The target is a PadR-type transcription regulator from Actinomycetes, annotated by the family's N-terminal domain, and the sequence used may be one domain of the protein. The site was largely helical, with adjoining loops, and mixed charged side chains with exposed nonpolar ones.

Target sequence: MRGASTRLFLLAELASRGEAHGHELRREAALGRAEMWSEVGIGSIYSTLRRMAEEGLLRVVRSEREGAMPERTVYALTAEGRKELSVLRAAMLREVVVGTDPFDLALACSADVPVQELRDVVTDRLSTLRVRISELEHLRISAGPHLDERDHLLFEHLLIRLRADIDWHEGLFAVFERKRNND

The binder was a 126-residue nanobody (VHH).

Starting sequence: QVQLVESGGGLVQPGGSLRLSCAASGSDFIVHIHGWYRQAPGKQRELVAHITYLGSTDYADSVKGRFTISRDNAKNTVYLQMNSLKPEDTAVYYCNEYLMRFGFGSPPPREEDLSWGQGTQVTVSS

Backbone model:
């Protein structure tokens, strides 16, 4: 899905702006990556722009010089680009993604790890998660004047996921406490 | 009225280190993205690094592994730790800030519309 997310982001940005330099598109992807759309591949922005232009989804409005790098090239959507935007958006709105966490694999293969070490790991993860929720709540409040309705919903979606992860880790800690108490 | 004040520049030998500071006043520091750019004589201003409130960073390829951007929210200050300095790092370094974009409801600011400091000179020569 990273490739599809990058394509959707670029199509949506160009639809919103009308036209943009490649470096402006990369900047916007980088700014939002950690907060809102972490699946956008910043490292592939320029190659994706070239590929989408080759596919006829984008047109080059102007270039600073012939054969110019995508960062200095001004792009805009074609009619086919607008159709692709609608198709990708519709598909991604309907797709349900169930992600995995590298922690799950590490835990699954941890039978030889002492239970005390596992408790310490969970404690550290809980501390990190609680700090992250606090930081995100502070950002949401400070950003309030700048948020529209969908932005608020997306913040709440992230916060709900983090709270659920905390609840799960608290349960996991209790499991490891029972093993100690049964010693 | 945002004021951005860079400091920490100077003359240093190749391989040396410097730490740049950018103090922001009159800004809601938390909702802005902060960055460092540099401009050598006769060259275009180029990105060095960005940082967000949640600590996400982005670096130009030419400085990865040598430079580190960081922030102190209590002091409204952004830092650029520059290690292993090379003559090609010689430039005026500028910090900037711009409002974090949270959705597609409004156009983002263009680079020419960003808030910039006055710059601090870094010279790397033997």
């Amino acid at each position: 899905m990273r490739g599809a997310s990058t394509r959707l982001f670029l199509l949506a940005e160009l639809a919103s702006r009308g036209e943009a330099h490649g470096h402006e598109l990369r900047r916007e992807a980088a700014l939002g990556r950690a907060e809102m759309w972490s699946e956008v591949g910043i490292g592939s922005i320029y190659s994706t722009l070239r590929r989408m232009a080759e596919e006829g989804l984008l047109r080059v409005v102007r270039s600073e010089r012939e054969g110019a790098m995508p960062e200095r090239t001004v792009y805009a959507l074609t009619a086919e680009g607008r159709k692709e935007l609608s198709v990708l958006r519709a598909a991604m709105l309907r797709e349900v993604v169930v992600g995995t966490d590298p922690f799950d694999l590490a835990l699954a293969c941890s039978a030889d790890v002492p239970v005390q070490e596992l408790r310490d790991v969970v404690t550290d993860r809980l501390s990190t998660l609680r700090v992250r929720i606090s930081e995100l709540e502070h950002l949401r409040i400070s950003a309030g004047p700048h948020l529209d309705e969908r932005d608020h919903l997306l913040f709440e979606h992230l916060l709900i996921r983090l709270r659920a992860d905390i609840d799960w880790h608290e349960g996991l800690f209790a499991v490891f406490e029972r093993k100690r108490n049964n010693d | 009225q945002v004021q951005l004040v860079e400091s920490g520049g100077g003359l240093v030998q190749p391989g040396g280190s410097l730490r740049l500071s950018c103090a922001a006043s009159g800004s809601d520091f938390i909702v802005h993205i902060h960055g460092w750019y540099r401009q050598a004589p006769g060259k275009q201003r180029e990105l060095v690094a960005h940082i967000t409130y949640l600590g996400s960073t982005d670096y130009a390829d030419s400085v990865k592994g040598r430079f580190t951007i960081s922030r102190d929210n209590a002091k409204n200050t952004v830092y650029l730790q520059m290690n292993s300095l090379k003559p090609e790092d010689t430039a005026v370094y500028y910090c900037n800030e711009y409002l974090m974009r949270f959705g597609f409801g409004s156009p983002p600011p263009r680079e020419e519309d960003l808030s910039w400091g006055q710059g601090t000179q870094v010279t790397v020569s033997s």

Residues are numbered sequentially along each chain, not by an antibody numbering scheme. All structures and effects on binding came from a model's predictions, and none was measured. Each mutant was made from the best design at that point, called the parent, and was compared with it.

## Mutant 1: F102V

In the starting design, F102 in CDR3 packed against target L139, A143, H146, L147 and F155. Changing it to valine produced a large predicted loss, and the parent was kept. The mutant could not be placed reliably on the target. Valine is nonpolar too, but probably too short to span the largely hydrophobic surface that the phenyl ring covered.

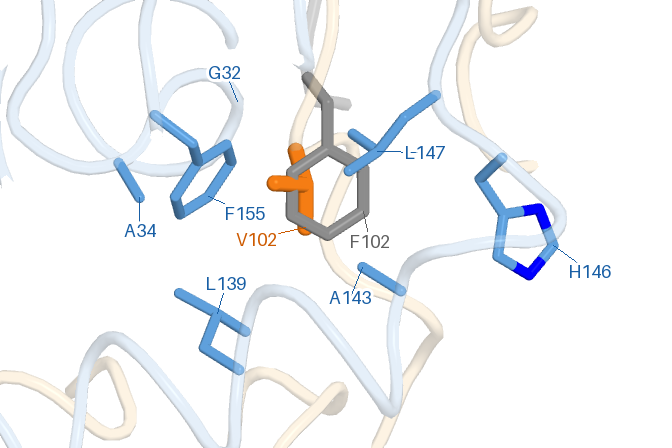
F102V is shown near target L139, A143, H146, L147 and F155, with the old side chain gray, the new one orange and target residues blue. Here and below, any dashes link polar atoms that lie close in one sampled model; the description keeps to bonds found in a majority of the models.

## Mutant 2: Y53D and L99I

Y53 in CDR2 lay against target E135 and L139 and formed a hydrogen bond to H138, while L99 in CDR3 rested on target H146. Together, Y53D and L99I were predicted to be severely damaging and were discarded. No dependable binding arrangement emerged. Aspartate would remove the ring and bring a negative charge near target E135, and isoleucine branches closer to the backbone than leucine does, but the two effects could not be separated.

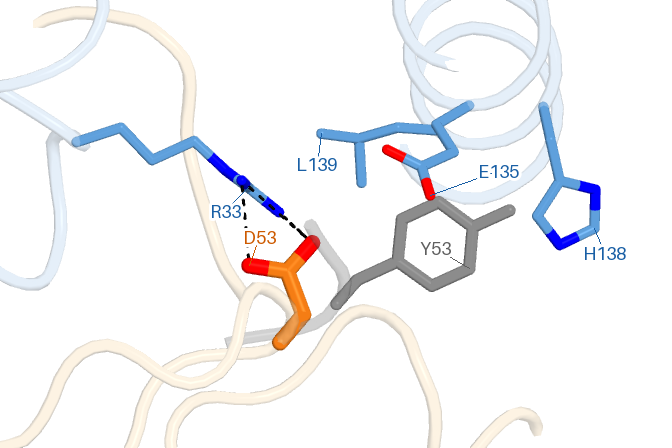
Y53D is shown with target R33, E135, H138 and L139.

## Mutant 3: I33W and F102Y

I33W enlarged a CDR1 residue that touched target L31, and F102Y added a hydroxyl to the ring lying on target L139, A143, H146, L147 and F155. The result was a large predicted loss, leaving the parent in place. The position of the binder was too uncertain to assign contacts. Tryptophan may have crowded target L31, or the hydroxyl may have been buried without a partner; neither change was tested alone.

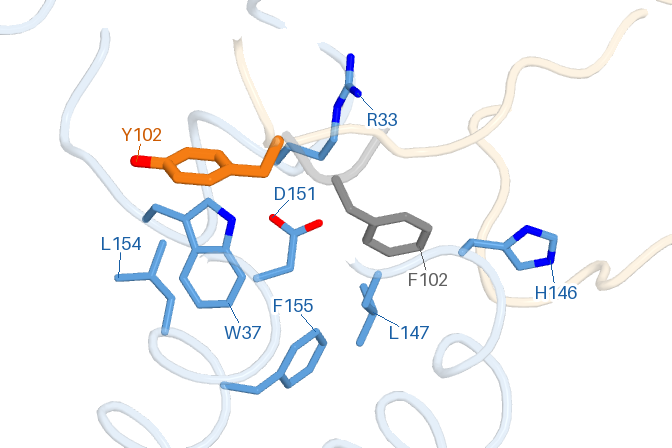
F102Y is shown with target R33, W37, H146, L147, D151, L154 and F155.

## Mutant 4: G103L

G103 in CDR3 only grazed target D151. Leucine here was predicted to be damaging and was not retained. The model again gave no reliable complex, so contacts could not explain the result. Glycine permits backbone angles that other residues disfavor, and the loop may have needed that freedom or lacked room for a side chain.

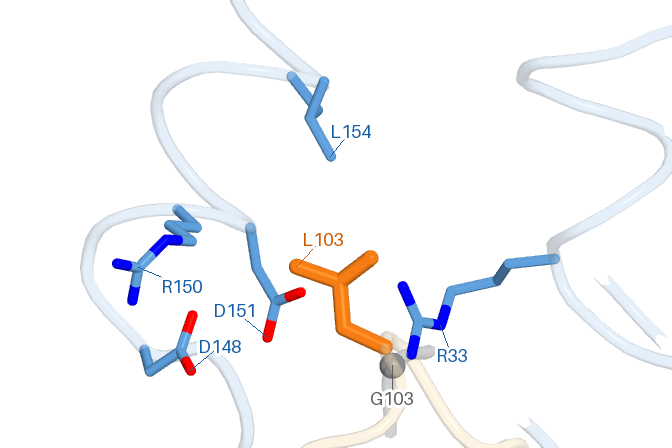
G103L is shown with target R33, D148, R150, D151 and L154.

## Mutant 5: F104Y

F104, the next residue in CDR3, packed against target F9, A12 and E13. Its change to tyrosine gave a predicted gain, and this mutant became the parent. Y104 lay on target A12, E13 and S16 and formed a hydrogen bond to E13. The contact with target F9 dropped away, as did that between binder F102 and target F155. Tyrosine probably suited this partly polar patch because it preserved ring packing while offering a hydrogen bond donor to the glutamate.

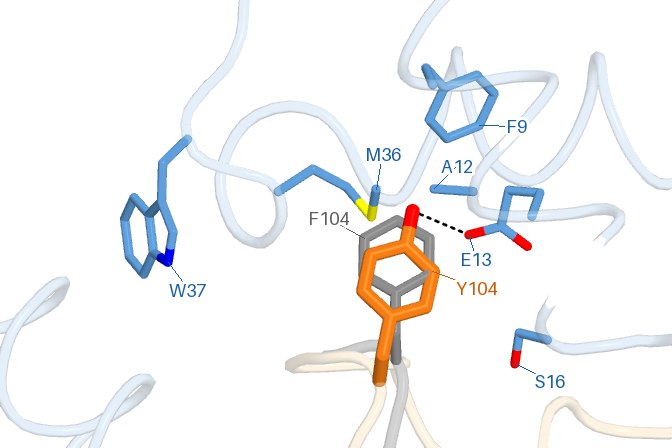
F104Y is shown with target F9, A12, E13, S16, M36 and W37.

## Mutant 6: S56T and F102V

S56 in CDR2 made marginal contact with target A30 and L31, and F102 now covered target L139, A143, H146 and L147. Combining S56T with F102V led to a large predicted loss, so the F104Y parent stood. No trustworthy complex was obtained. F102V had behaved similarly alone and was the likely cause, which left the effect of S56T unknown.

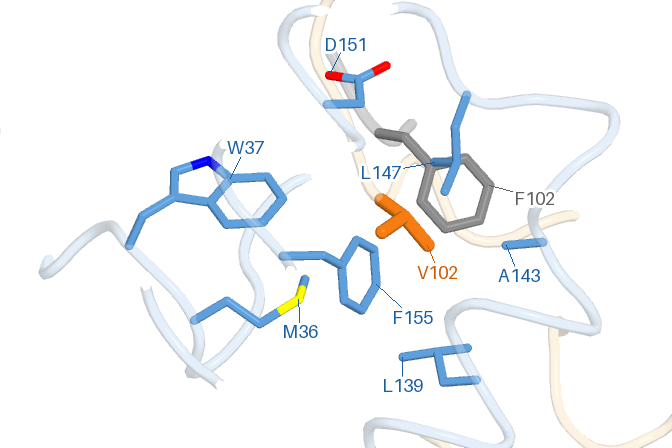
F102V is shown with target M36, W37, L139, A143, L147, D151 and F155.

## Mutant 7: I30V and S56N

I30V shortened a CDR1 side chain resting on target H138, L139 and S142, and S56N replaced the serine that brushed target A30 and L31. The pair was predicted to be advantageous, and both changes joined F104Y in the parent. V30 kept the same partners as isoleucine, while N56 made only slight contact with target E35. These contacts did not account for the improvement, and neither change could be credited individually.

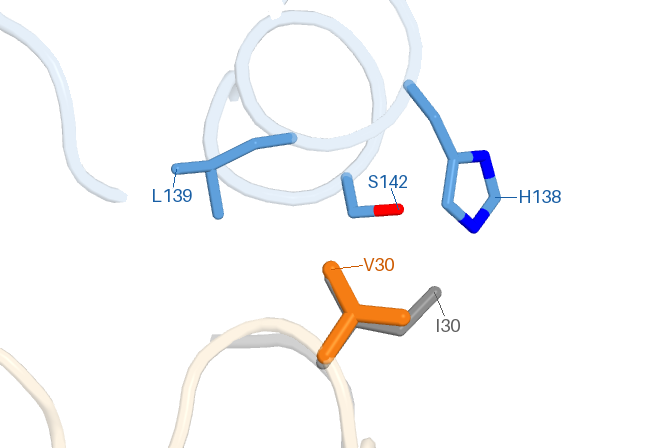
I30V is shown with target H138, L139 and S142.

## Mutant 8: I33E and Y98R

I33 packed against target L31, and Y98 in CDR3 lightly touched target R27 and L31. Introducing charges at both positions, as I33E and Y98R, brought a predicted loss, and neither was kept. E33 stayed against target L31. R98 also touched L31 and formed a salt bridge with target E28, but sat near the like charge of target R27. Elsewhere, binder R101 gained a salt bridge to target E28, while V30 lost target L139 and S142 and Y53 lost target E135. The new ion pairs apparently did not make up for the lost packing and for placing an acid against a leucine.

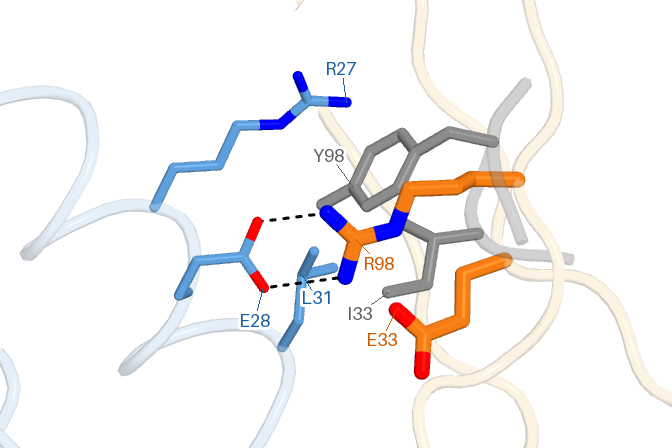
Y98R and I33E are shown with target R27, E28 and L31.

## Mutant 9: I33E

I33E was next made alone, replacing the isoleucine that rested on target L31. The predicted loss was large, and the parent was unchanged. The binder had no well-defined placement. A carboxylate is costly to strip of water, and a leucine offers it nothing in return, which probably explained the damage. The milder result for mutant 8 suggested that Y98R had partly compensated.

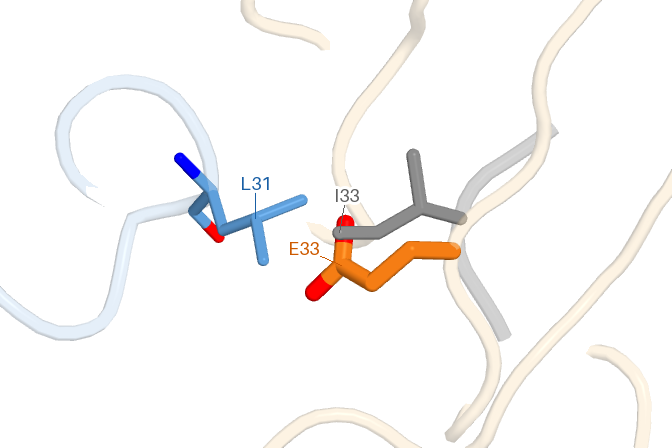
I33E is shown with target L31.

## Mutant 10: H50A and Y98R

H50 in CDR2 packed against target R27 and L31, the residues that Y98 brushed. H50A with Y98R was predicted to be tolerated, with no clear difference in binding, and the parent was retained. A50 touched only target L31, and binder R98 and R101 each formed a salt bridge to target E28. However, R101 lost a hydrogen bond to target S16, F102 came off target L139, and Y104 exchanged target A12 for F9. Favorable and unfavorable shifts may have cancelled.

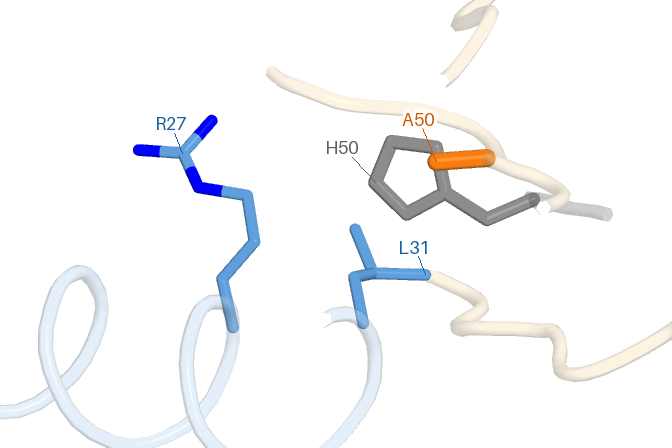
H50A is shown with target R27 and L31.

## Mutant 11: Y53L

In the parent, Y53 lay across target E135, H138 and L139. Leucine at this position was predicted to be highly damaging and was dropped. L53 retained only target L139. Its neighbor L54 moved from target E135 and L136 to E35, N56 formed a hydrogen bond to that same glutamate, and V30 lost target S142. Nonpolar character alone therefore seemed insufficient: the broad tyrosine side chain probably held CDR2 against this helix, a reading also consistent with mutant 2.

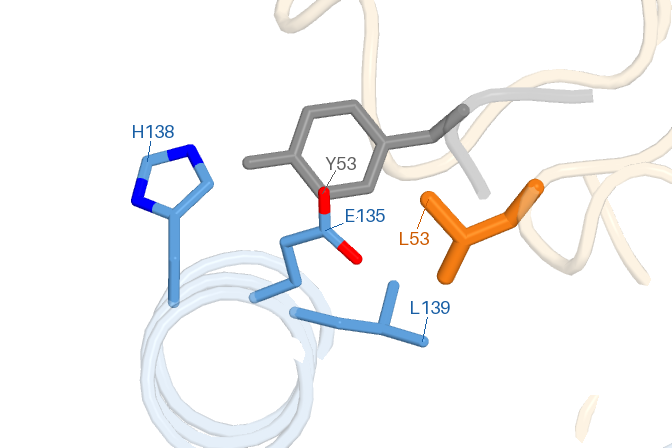
Y53L is shown with target E135, H138 and L139.

## Mutant 12: H50A

H50A by itself removed the imidazole that contacted target R27 and L31. A predicted gain followed, and the change was carried forward alongside I30V, S56N and F104Y. A50 still packed on target L31, and the binder's framework residue Y37 gained a hydrogen bond to target R27. The smaller side chain may have relieved crowding and let the arginine settle differently. Since mutant 10 came from the same parent, Y98R appeared to have erased this benefit there.

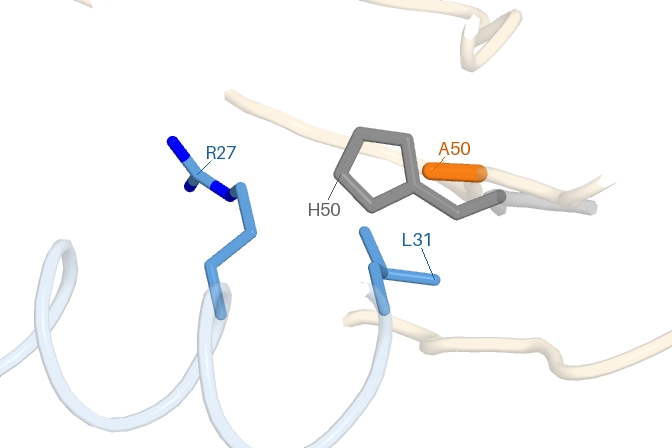
H50A is shown with target R27 and L31.

## Mutant 13: I33E

I33E was repeated in the parent carrying A50, where I33 still rested on target L31. It gave a predicted loss and was not adopted. E33 remained on L31 and formed a salt bridge with target R27, but came close to the like charge of target E28. Binder Y98 also gained packing on target R27. The salt bridge may have made the loss smaller than in mutant 9, yet every mutant carrying E33 fell below its parent, suggesting that target L31 preferred a nonpolar neighbor.

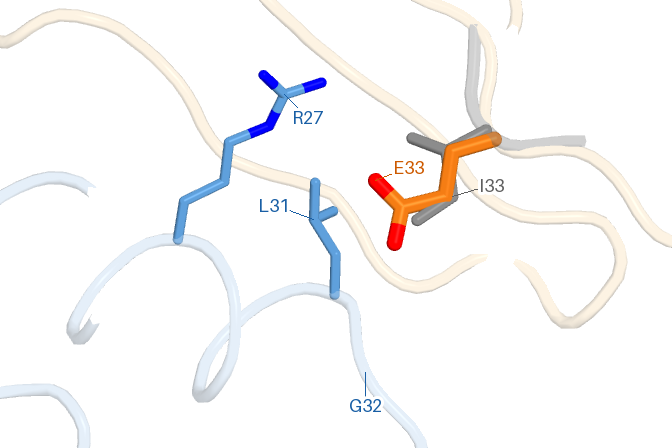
I33E is shown with target R27, L31 and G32.

## Mutant 14: F102D

F102 now packed against target R33, L139, A143, H146 and L147, and made a backbone hydrogen bond to R33. The change to aspartate caused a large predicted loss, and the parent was kept. D102 contacted only target H146, through packing and a hydrogen bond. Binder R101 and Y104 found new polar contacts, but V30 lost target L139 and S142, and Y53 lost its hydrogen bond to target H138. Like valine, aspartate probably could not fill the space left by the ring, and it also brought charge to a mostly nonpolar surface.

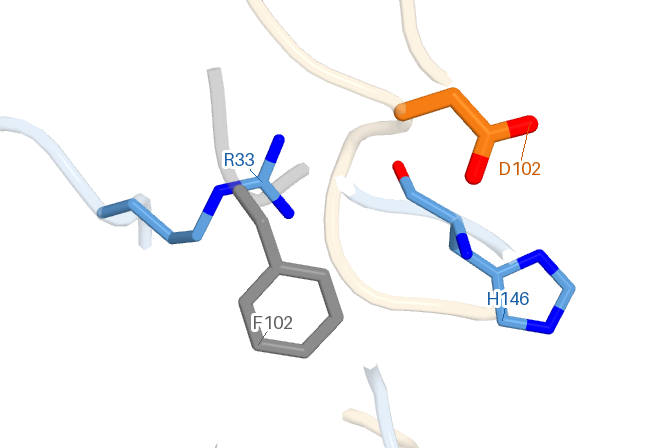
F102D is shown with target R33 and H146, with the old binder superimposed on the new pose.

## Mutant 15: R101N

R101 in CDR3 formed a salt bridge with target E13 and a hydrogen bond to S16, although it lay near the positive charge of target R17. Asparagine was predicted to be damaging here and was not carried forward. N101 formed hydrogen bonds to target E28 and R33 instead, while the bonds from binder Y104 to target E13 and from Y37 to target R27 disappeared. The reach and charge of arginine were probably worth more than any relief from repulsion by target R17.

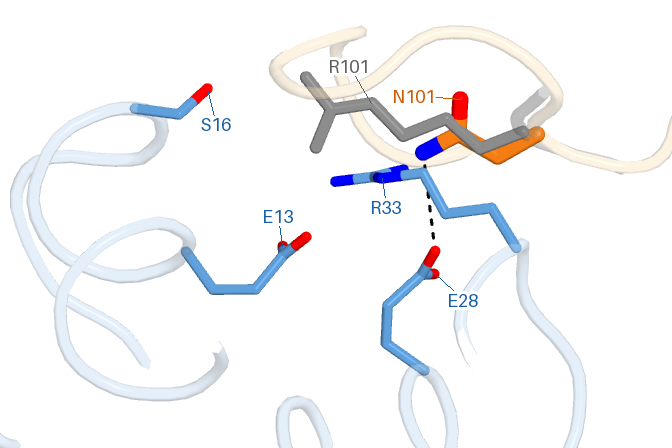
R101N is shown with target E13, S16, E28 and R33.

## Mutant 16: L114G

L114, late in CDR3, had no persistent contact with the target. Glycine was predicted to be tolerated, leaving binding about the same, and the parent was retained. G114 likewise stayed clear of the target, which probably explained the neutral result. The hydrogen bond from binder Y37 to target R27 was lost, so that bond alone seemed unlikely to explain the benefit of H50A.

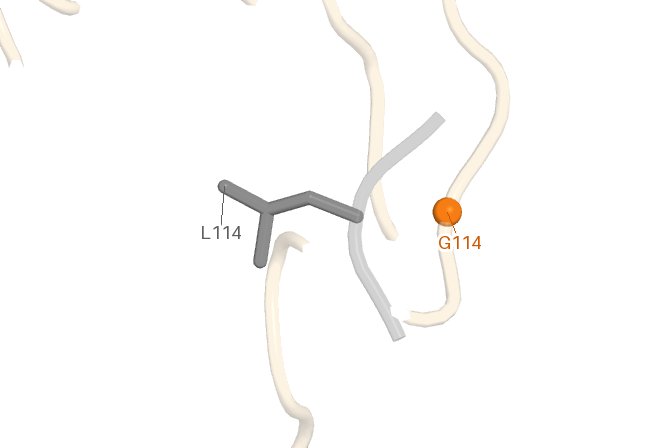
L114G is shown with no target residue close enough to be drawn.

## Final design and site preferences

The best design was mutant 12, which carried I30V, H50A, S56N and F104Y. It showed a large predicted gain over the starting design, although confidence in its modelled interface was only moderate.

Final sequence: QVQLVESGGGLVQPGGSLRLSCAASGSDFVVHIHGWYRQAPGKQRELVAAITYLGNTDYADSVKGRFTISRDNAKNTVYLQMNSLKPEDTAVYYCNEYLMRFGYGSPPPREEDLSWGQGTQVTVSS

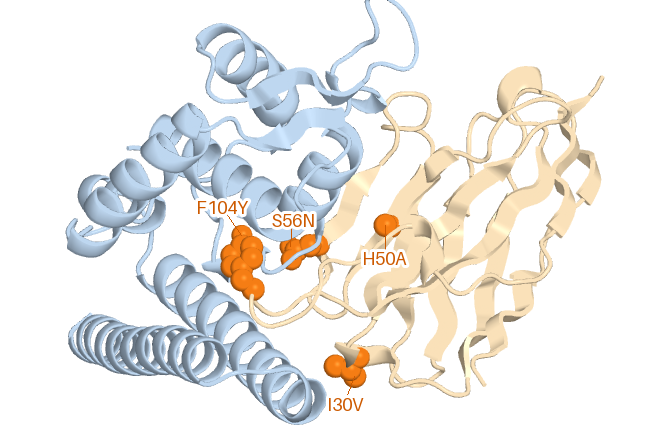
The whole final complex is shown with the target pale blue, the binder pale orange and the side chains that differ from the start as orange spheres.

The predictions favored an interface carried by CDR3 and CDR2. Binder position 102 was best served by phenylalanine, spread over target L139, A143, H146 and L147, and position 53 by tyrosine along target E135, H138 and L139. At the polar patch around target E13 and S16, they favored a long, positive side chain at 101 and a hydroxyl-bearing ring at 104. Around target L31, they favored nonpolar isoleucine at 33 and small alanine at 50. V30 and N56 were supported only as a pair, and the side chain at 114 appeared dispensable.

The predictions argued against replacing the rings at 53 and 102 with smaller aliphatic or acidic residues, putting an acid at 33, exchanging R101 for a short neutral residue, or adding bulk at G103. New salt bridges did not bring a predicted gain when established packing was lost along with them.